Mutating a nanobody against ComFB

The binder covers a mostly helical surface of ComFB, a competence protein from Pseudomonadota. A valine, a methionine and a phenylalanine form a hydrophobic patch there, and the surrounding helices mix charged side chains with nonpolar ones.

Target sequence: MVFNFEQVHNYYERLVFEEVAGRARAHPSFTADMLADVACVALNRLPARYVRHDVDMMFYLTEQERQAIELSLEEVLQFAFGFVGARAAKQVA

Starting nanobody: QLQLVESGGGLVQAGGSMRLSCAASRNIADDQMGWHRQAPGKQRELVAKILSGGIAYADSVKGRFTISRDNTKNTVYLQMNSLKVEDTAVYYCAAQKIFWIKRYWGQGTQVTVSS

In silico complex, binder last:
Amino acid sequence: MVFNFEQVHNYYERLVFEEVAGRARAHPSFTADMLADVACVALNRLPARYVRHDVDMMFYLTEQERQAIELSLEEVLQFAFGFVGARAAKQVA
Amino acid sequence: QLQLVESGGGLVQAGGSMRLSCAASRNIADDQMGWHRQAPGKQRELVAKILSGGIAYADSVKGRFTISRDNTKNTVYLQMNSLKVEDTAVYYCAAQKIFWIKRYWGQGTQVTVSS
């Protein structure tokens, strides 16, 4: 029997990746590896929300839930960019 | 970045019909598109939404309203039939990309249903 778990993922992964990519222009000194670290830090500060299909999750979110997620994403991304940036500055200095 | 412009609203008698249009400034084939409405003193509520092959309606409008889209015109429609006074509201078009949490809103179009 062959199992395929490739579809199982945290719903927040793609949301975080898109937010990091969209904010990357504001952080031109961040390398690709640093941006991946930002995504890791952000995802580790969000609750686990495993799904197989993002479309189903998106379609069934209430507006109240969507707004709560939007606020959480802003908070964790702001923290993650600051954390990774401060860490990198210490290592270079 | 995305602009949505609603049109087609106005004054209509109860039992009448009206079609709203929402023109988008870019291709919306892969977006979740929706119509929301806000009556005076009430919170904005979902009326209808469409994503890929999925369509959902608020219970209060099922059987009376139909959402559709024309991807060649980047336009979403709301056909409203058997209108009631309680359907009076400002109607807003909304768009959301599948991997985004943010929603883009139009400025709204007034629908007034008189008895």

Residues are numbered sequentially along each chain, not by an antibody scheme. Every structure and outcome here is a computer prediction, with no laboratory measurement behind it. Each step mutates the template, meaning the best binder so far.

1. Phe99→Glu changes a CDR3 residue that rests against target Arg14 and Asp54. Compared with the template, predicted binding is equivalent, so the mutation is not kept. The glutamate forms a salt bridge with target Arg14 but sits near the target's negative Glu18, and the two effects may cancel.

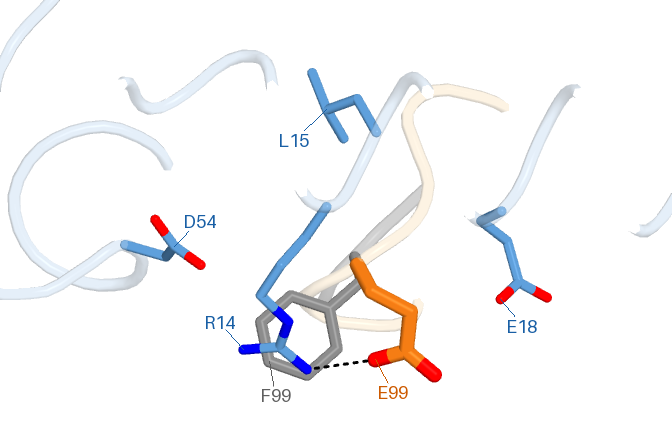
Phe99→Glu, with the old side chain in gray, the new one in orange, and target Arg14, Leu15, Glu18 and Asp54 in blue. These views use one predicted model apiece and draw its polar contacts as dashes; only those that persist from model to model count as bonds in the text.

2. Gln32→Phe in CDR1 comes with Lys97→Arg in CDR3. The glutamine lies against target Met58 and Phe59, while the lysine only grazes that methionine. With both applied, binding is expected to weaken, and the template stands. The variant cannot be placed reliably on the target, so no contacts explain the loss.

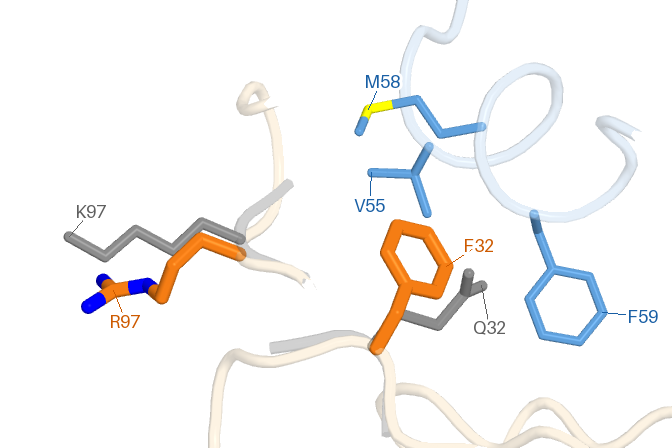
Gln32→Phe and Lys97→Arg, with target Val55, Met58 and Phe59.

3. Leu51→Ile and Phe99→Ile alter a CDR2 leucine on target Val55, Met58 and Phe59, and the ring beside target Arg14 and Asp54. Once both are in place, the nanobody is predicted to bind far more loosely, and the pair is dropped. The modelled complex is too uncertain to read. Isoleucine branches close to the backbone and might fit poorly at either site.

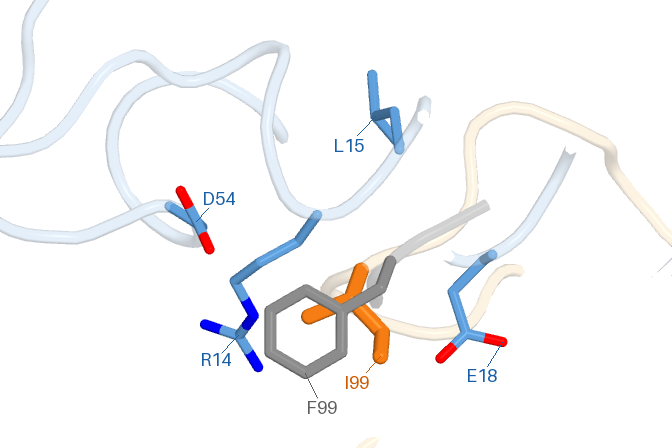
Phe99→Ile, with target Arg14, Leu15, Glu18 and Asp54.

4. Gly54→Lys adds a side chain where CDR2 hardly reaches target Phe59. Its computed binding is better, and this variant becomes the template. The lysine lies against that ring and forms a salt bridge with target Asp56, probably helping through both its long hydrocarbon stem and its charged tip.

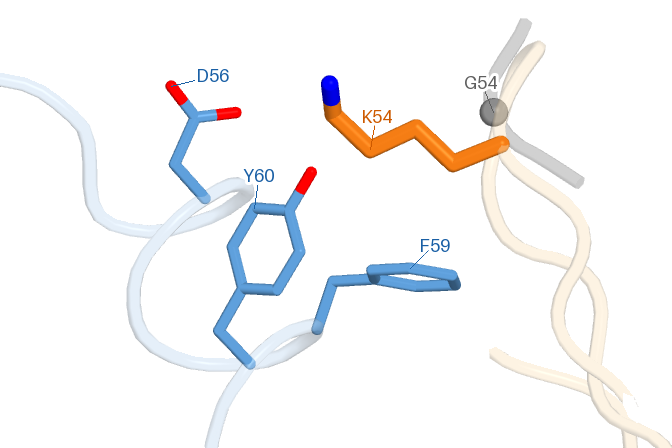
Gly54→Lys, with target Asp56, Phe59 and Tyr60.

5. Ile98→Arg replaces a CDR3 contact with target Val55 and Met58. With this mutation, predicted binding is maintained, and the template is unchanged. Arginine still touches the valine, so its stem may partly stand in for isoleucine.

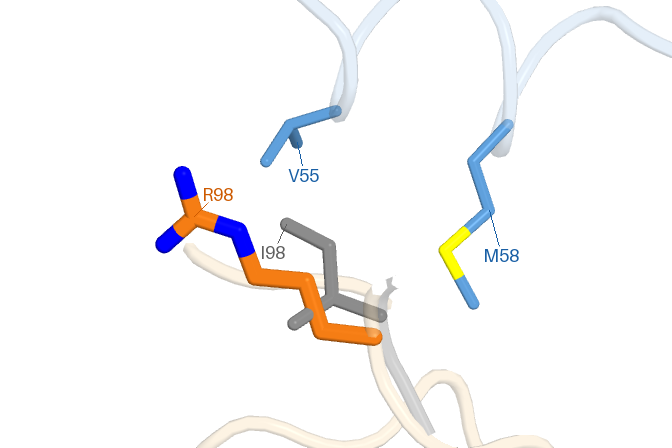
Ile98→Arg, with target Val55 and Met58.

6. Ile101→Trp enlarges a CDR3 residue that touches target Arg66, Ile69, Glu70 and Leu73, and whose backbone hydrogen-bonds to that arginine. The nanobody is expected to bind about as before, so isoleucine stays. Tryptophan keeps the backbone bond and the contacts with target Glu70 and Leu73. A new hydrogen bond to target Glu19 may offset the packing it gives up.

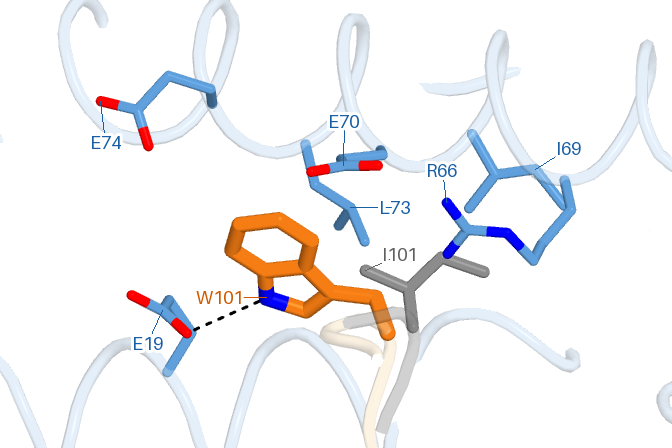
Ile101→Trp, with target Glu19, Arg66, Ile69, Glu70 and Leu73.

7. Ile98→Asn puts a short polar group in place of the isoleucine on target Val55 and Met58. Against the template, modelled binding is worse, and the mutation is discarded. Asparagine scarcely reaches the patch, and binder Phe99 and Ile101 lose contact with target Asp54 and Leu73, respectively. Since arginine is tolerated, this position seems to need nonpolar reach.

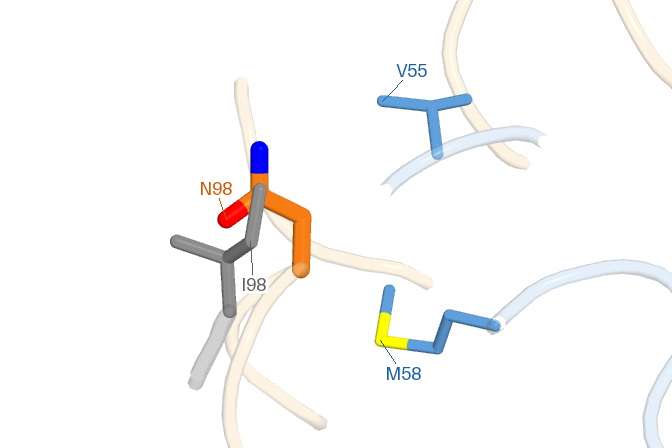
Ile98→Asn, with target Val55 and Met58.

8. Phe99→Tyr adds a hydroxyl to the ring beside target Arg14 and Asp54. With it added, predicted binding holds steady, and the template stays. Tyrosine has the same partners, suggesting that the hydroxyl contributes little.

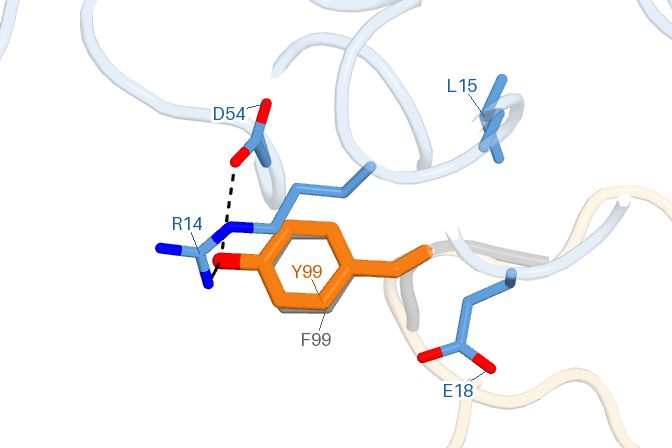
Phe99→Tyr, with target Arg14, Leu15, Glu18 and Asp54.

9. Lys49→Phe replaces a CDR2 lysine that leans on target Phe59 and hydrogen-bonds to its backbone. The resulting nanobody is predicted to bind more loosely, so lysine stays. The new ring touches target Met58 and Phe59 but cannot make the hydrogen bond, a likely cause of the loss. Binder Leu51 and Ile98 also give up some packing.

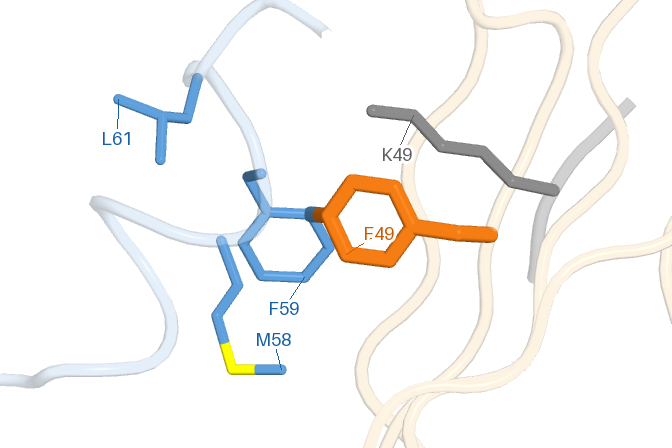
Lys49→Phe, with target Met58, Phe59 and Leu61.

10. Gln32→Val and Phe99→Glu change the glutamine, now resting on target Met58, and the ring on target Arg14 and Asp54. Computed binding is worse than the template's, and neither is kept. Valine touches target Met58 and Phe59, glutamate pairs with target Arg14, and binder Leu51 loses the methionine. Step 1 casts suspicion on valine, though it is not tested alone.

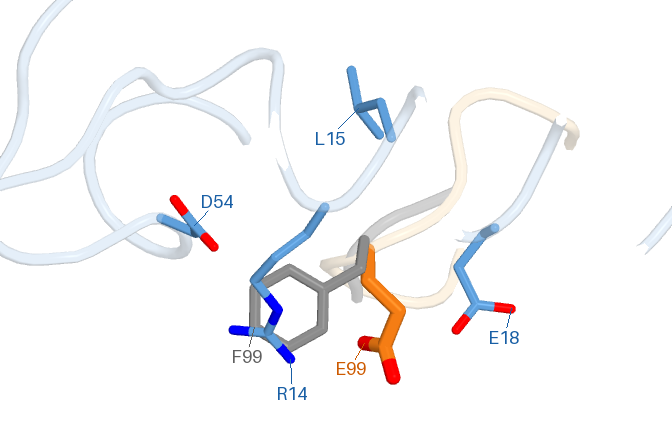
Phe99→Glu, with target Arg14, Leu15, Glu18 and Asp54.

11. Gln32→Glu and Phe99→Glu revisit the same contacts with target Met58, Arg14 and Asp54. With both applied, predicted binding is enhanced, and the pair enters the template. Binder Glu32 stays on the methionine while Glu99 forms a salt bridge with the arginine. Elsewhere, binder Leu46 reaches target Glu63, and binder Lys54 reaches target Tyr60. Only position 32 differs from step 10, so glutamate is favored over valine in this setting, although its contacts do not show why.

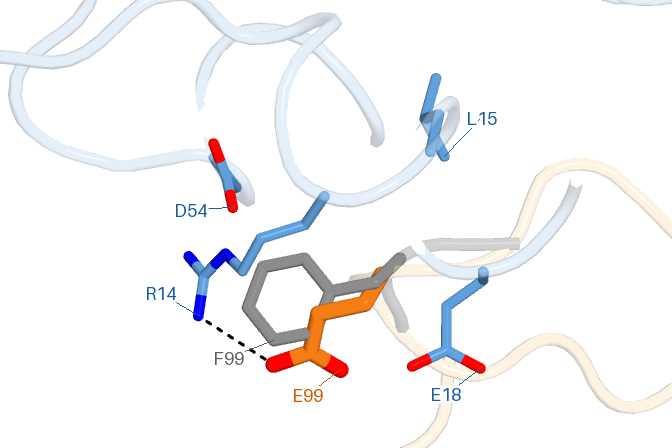
Phe99→Glu, with target Arg14, Leu15, Glu18 and Asp54.

12. Lys102→Arg changes a CDR3 residue that only brushes target Glu19, Arg66 and Glu70. After the swap, the nanobody is expected to bind much as before, and lysine is retained. Arginine makes a salt bridge with target Glu19, perhaps offset by repulsion from target Arg23.

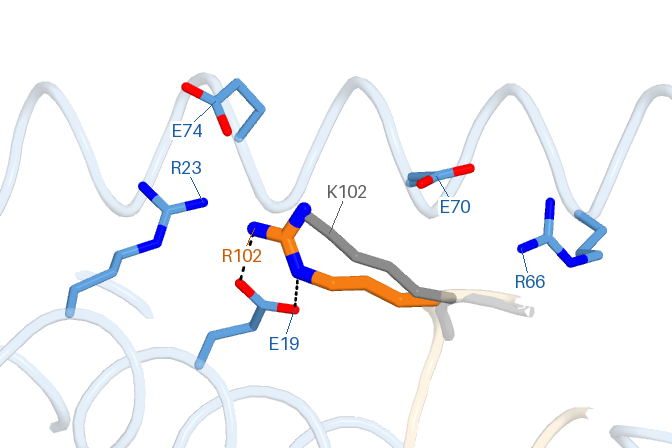
Lys102→Arg, with target Glu19, Arg23, Arg66 and Glu70.

13. Leu51→Trp and Ser52→Tyr put two large rings into CDR2. The leucine touches target Val55 and Phe59, while the serine has no stable partner. Modelled binding is far worse than the template's, and both are dropped. The rings reach the hydrophobic patch, but binder Ile98 loses target Val55 and Met58, and binder Glu99 loses its salt bridge. Their combined bulk may displace CDR3.

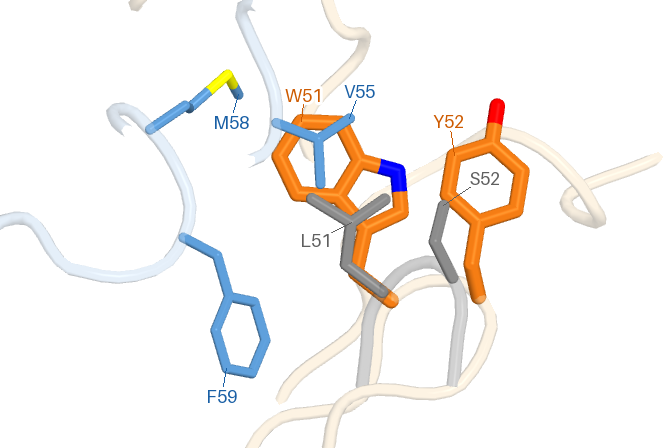
Leu51→Trp and Ser52→Tyr, with target Val55, Met58 and Phe59.

14. Ile55→Arg alters a CDR2 residue that skims target Phe59. With arginine there, predicted binding is about level, and the template stands. The contact remains marginal, which probably explains the indifference.

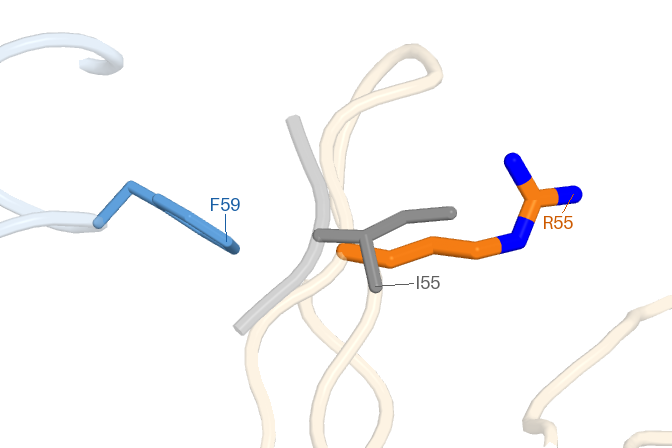
Ile55→Arg, with target Phe59.

15. Ile101→Arg puts a charge on the residue that lies against target Ile69, Glu70 and Leu73 and bonds through its backbone to target Arg66. This nanobody is predicted to bind far more loosely, so isoleucine stays. Arginine abandons those contacts for a salt bridge with target Glu19, close to the target's positive Arg23, and binder Glu99 loses its own salt bridge. Given that tryptophan is tolerated, a hydrophobic side chain probably anchors the loop here.

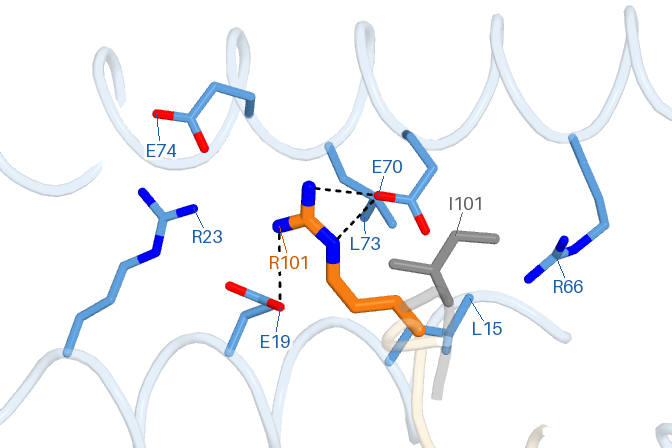
Ile101→Arg, with target Glu19, Arg23, Arg66, Glu70 and Leu73.

16. Trp100→Ser removes a large CDR3 ring from against target Glu18. Computed binding is far better, and the variant becomes the template. Serine makes only glancing contact with target Leu15 and Glu18, but binder Leu51 regains target Met58 and binder Lys54 reaches target Val55. Removing a bulky group beside a charged residue may let the rest of the binder settle.

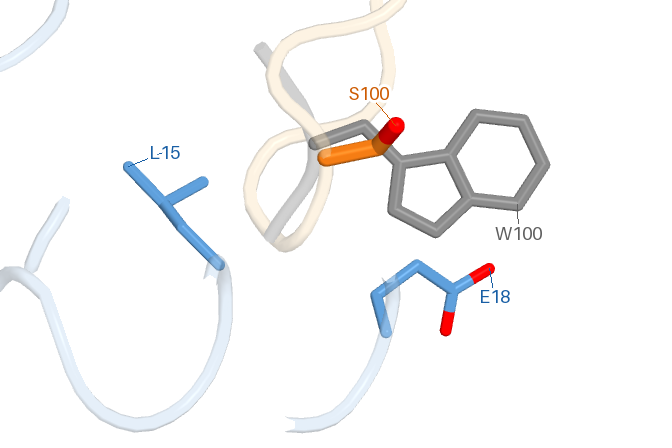
Trp100→Ser, with target Leu15 and Glu18.

17. Leu51→Ile and Lys54→Ala change the leucine on target Val55, Met58 and Phe59 and the lysine on target Val55, Phe59 and Tyr60. With both applied, expected binding is reduced, and neither is kept. Isoleucine retains the leucine's partners, whereas alanine touches only the phenylalanine. Lost reach is a plausible cause, but Leu51→Ile also features in step 3 and may contribute.

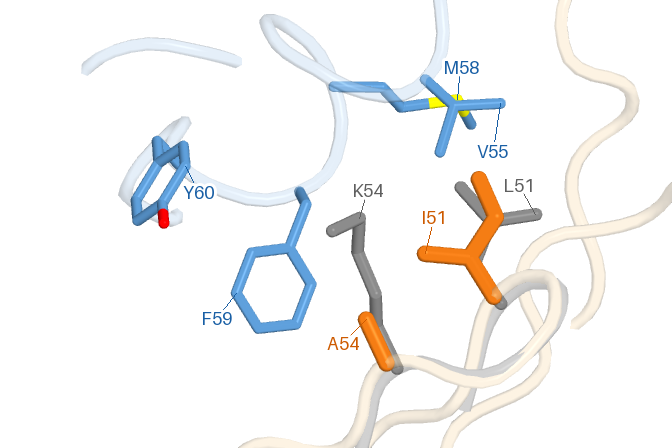
Leu51→Ile and Lys54→Ala, with target Val55, Met58, Phe59 and Tyr60.

The best design is the template from step 16, carrying Gln32→Glu, Gly54→Lys, Phe99→Glu and Trp100→Ser. Its interface is modelled with confidence, and its predicted binding is far better than the starting nanobody's.

Final sequence: QLQLVESGGGLVQAGGSMRLSCAASRNIADDEMGWHRQAPGKQRELVAKILSGKIAYADSVKGRFTISRDNTKNTVYLQMNSLKVEDTAVYYCAAQKIESIKRYWGQGTQVTVSS

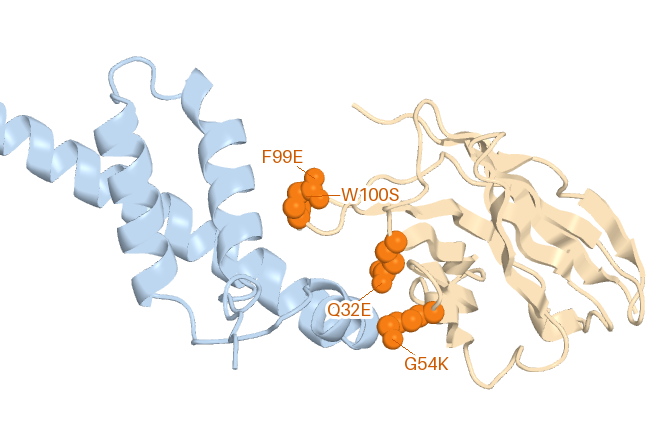
The final complex, with the target in pale blue, the binder in pale orange and the side chains that differ from the start as orange spheres.

The predictions favor a binder that covers target Val55, Met58 and Phe59. Binder Leu51 and Ile98 supply nonpolar packing, supported by Ala56 and Gln96. Long side chains suit binder positions 49 and 54, where one lysine hydrogen-bonds to the target backbone and the other stretches across the patch. On the target helix bearing Ile69 and Leu73, binder position 101 does best with a hydrophobic residue that preserves the backbone bond to target Arg66. Nearby, binder Arg103, which is never varied, pairs with target Glu63.

The predictions also favor glutamates together at binder positions 32 and 99, and a small serine over tryptophan at 100. They argue against a short polar residue at 98, arginine at 101, phenylalanine at 49 and paired bulky rings at 51 and 52. A new salt bridge is no guarantee of better predicted binding, especially when it lies beside a like charge or costs hydrophobic packing.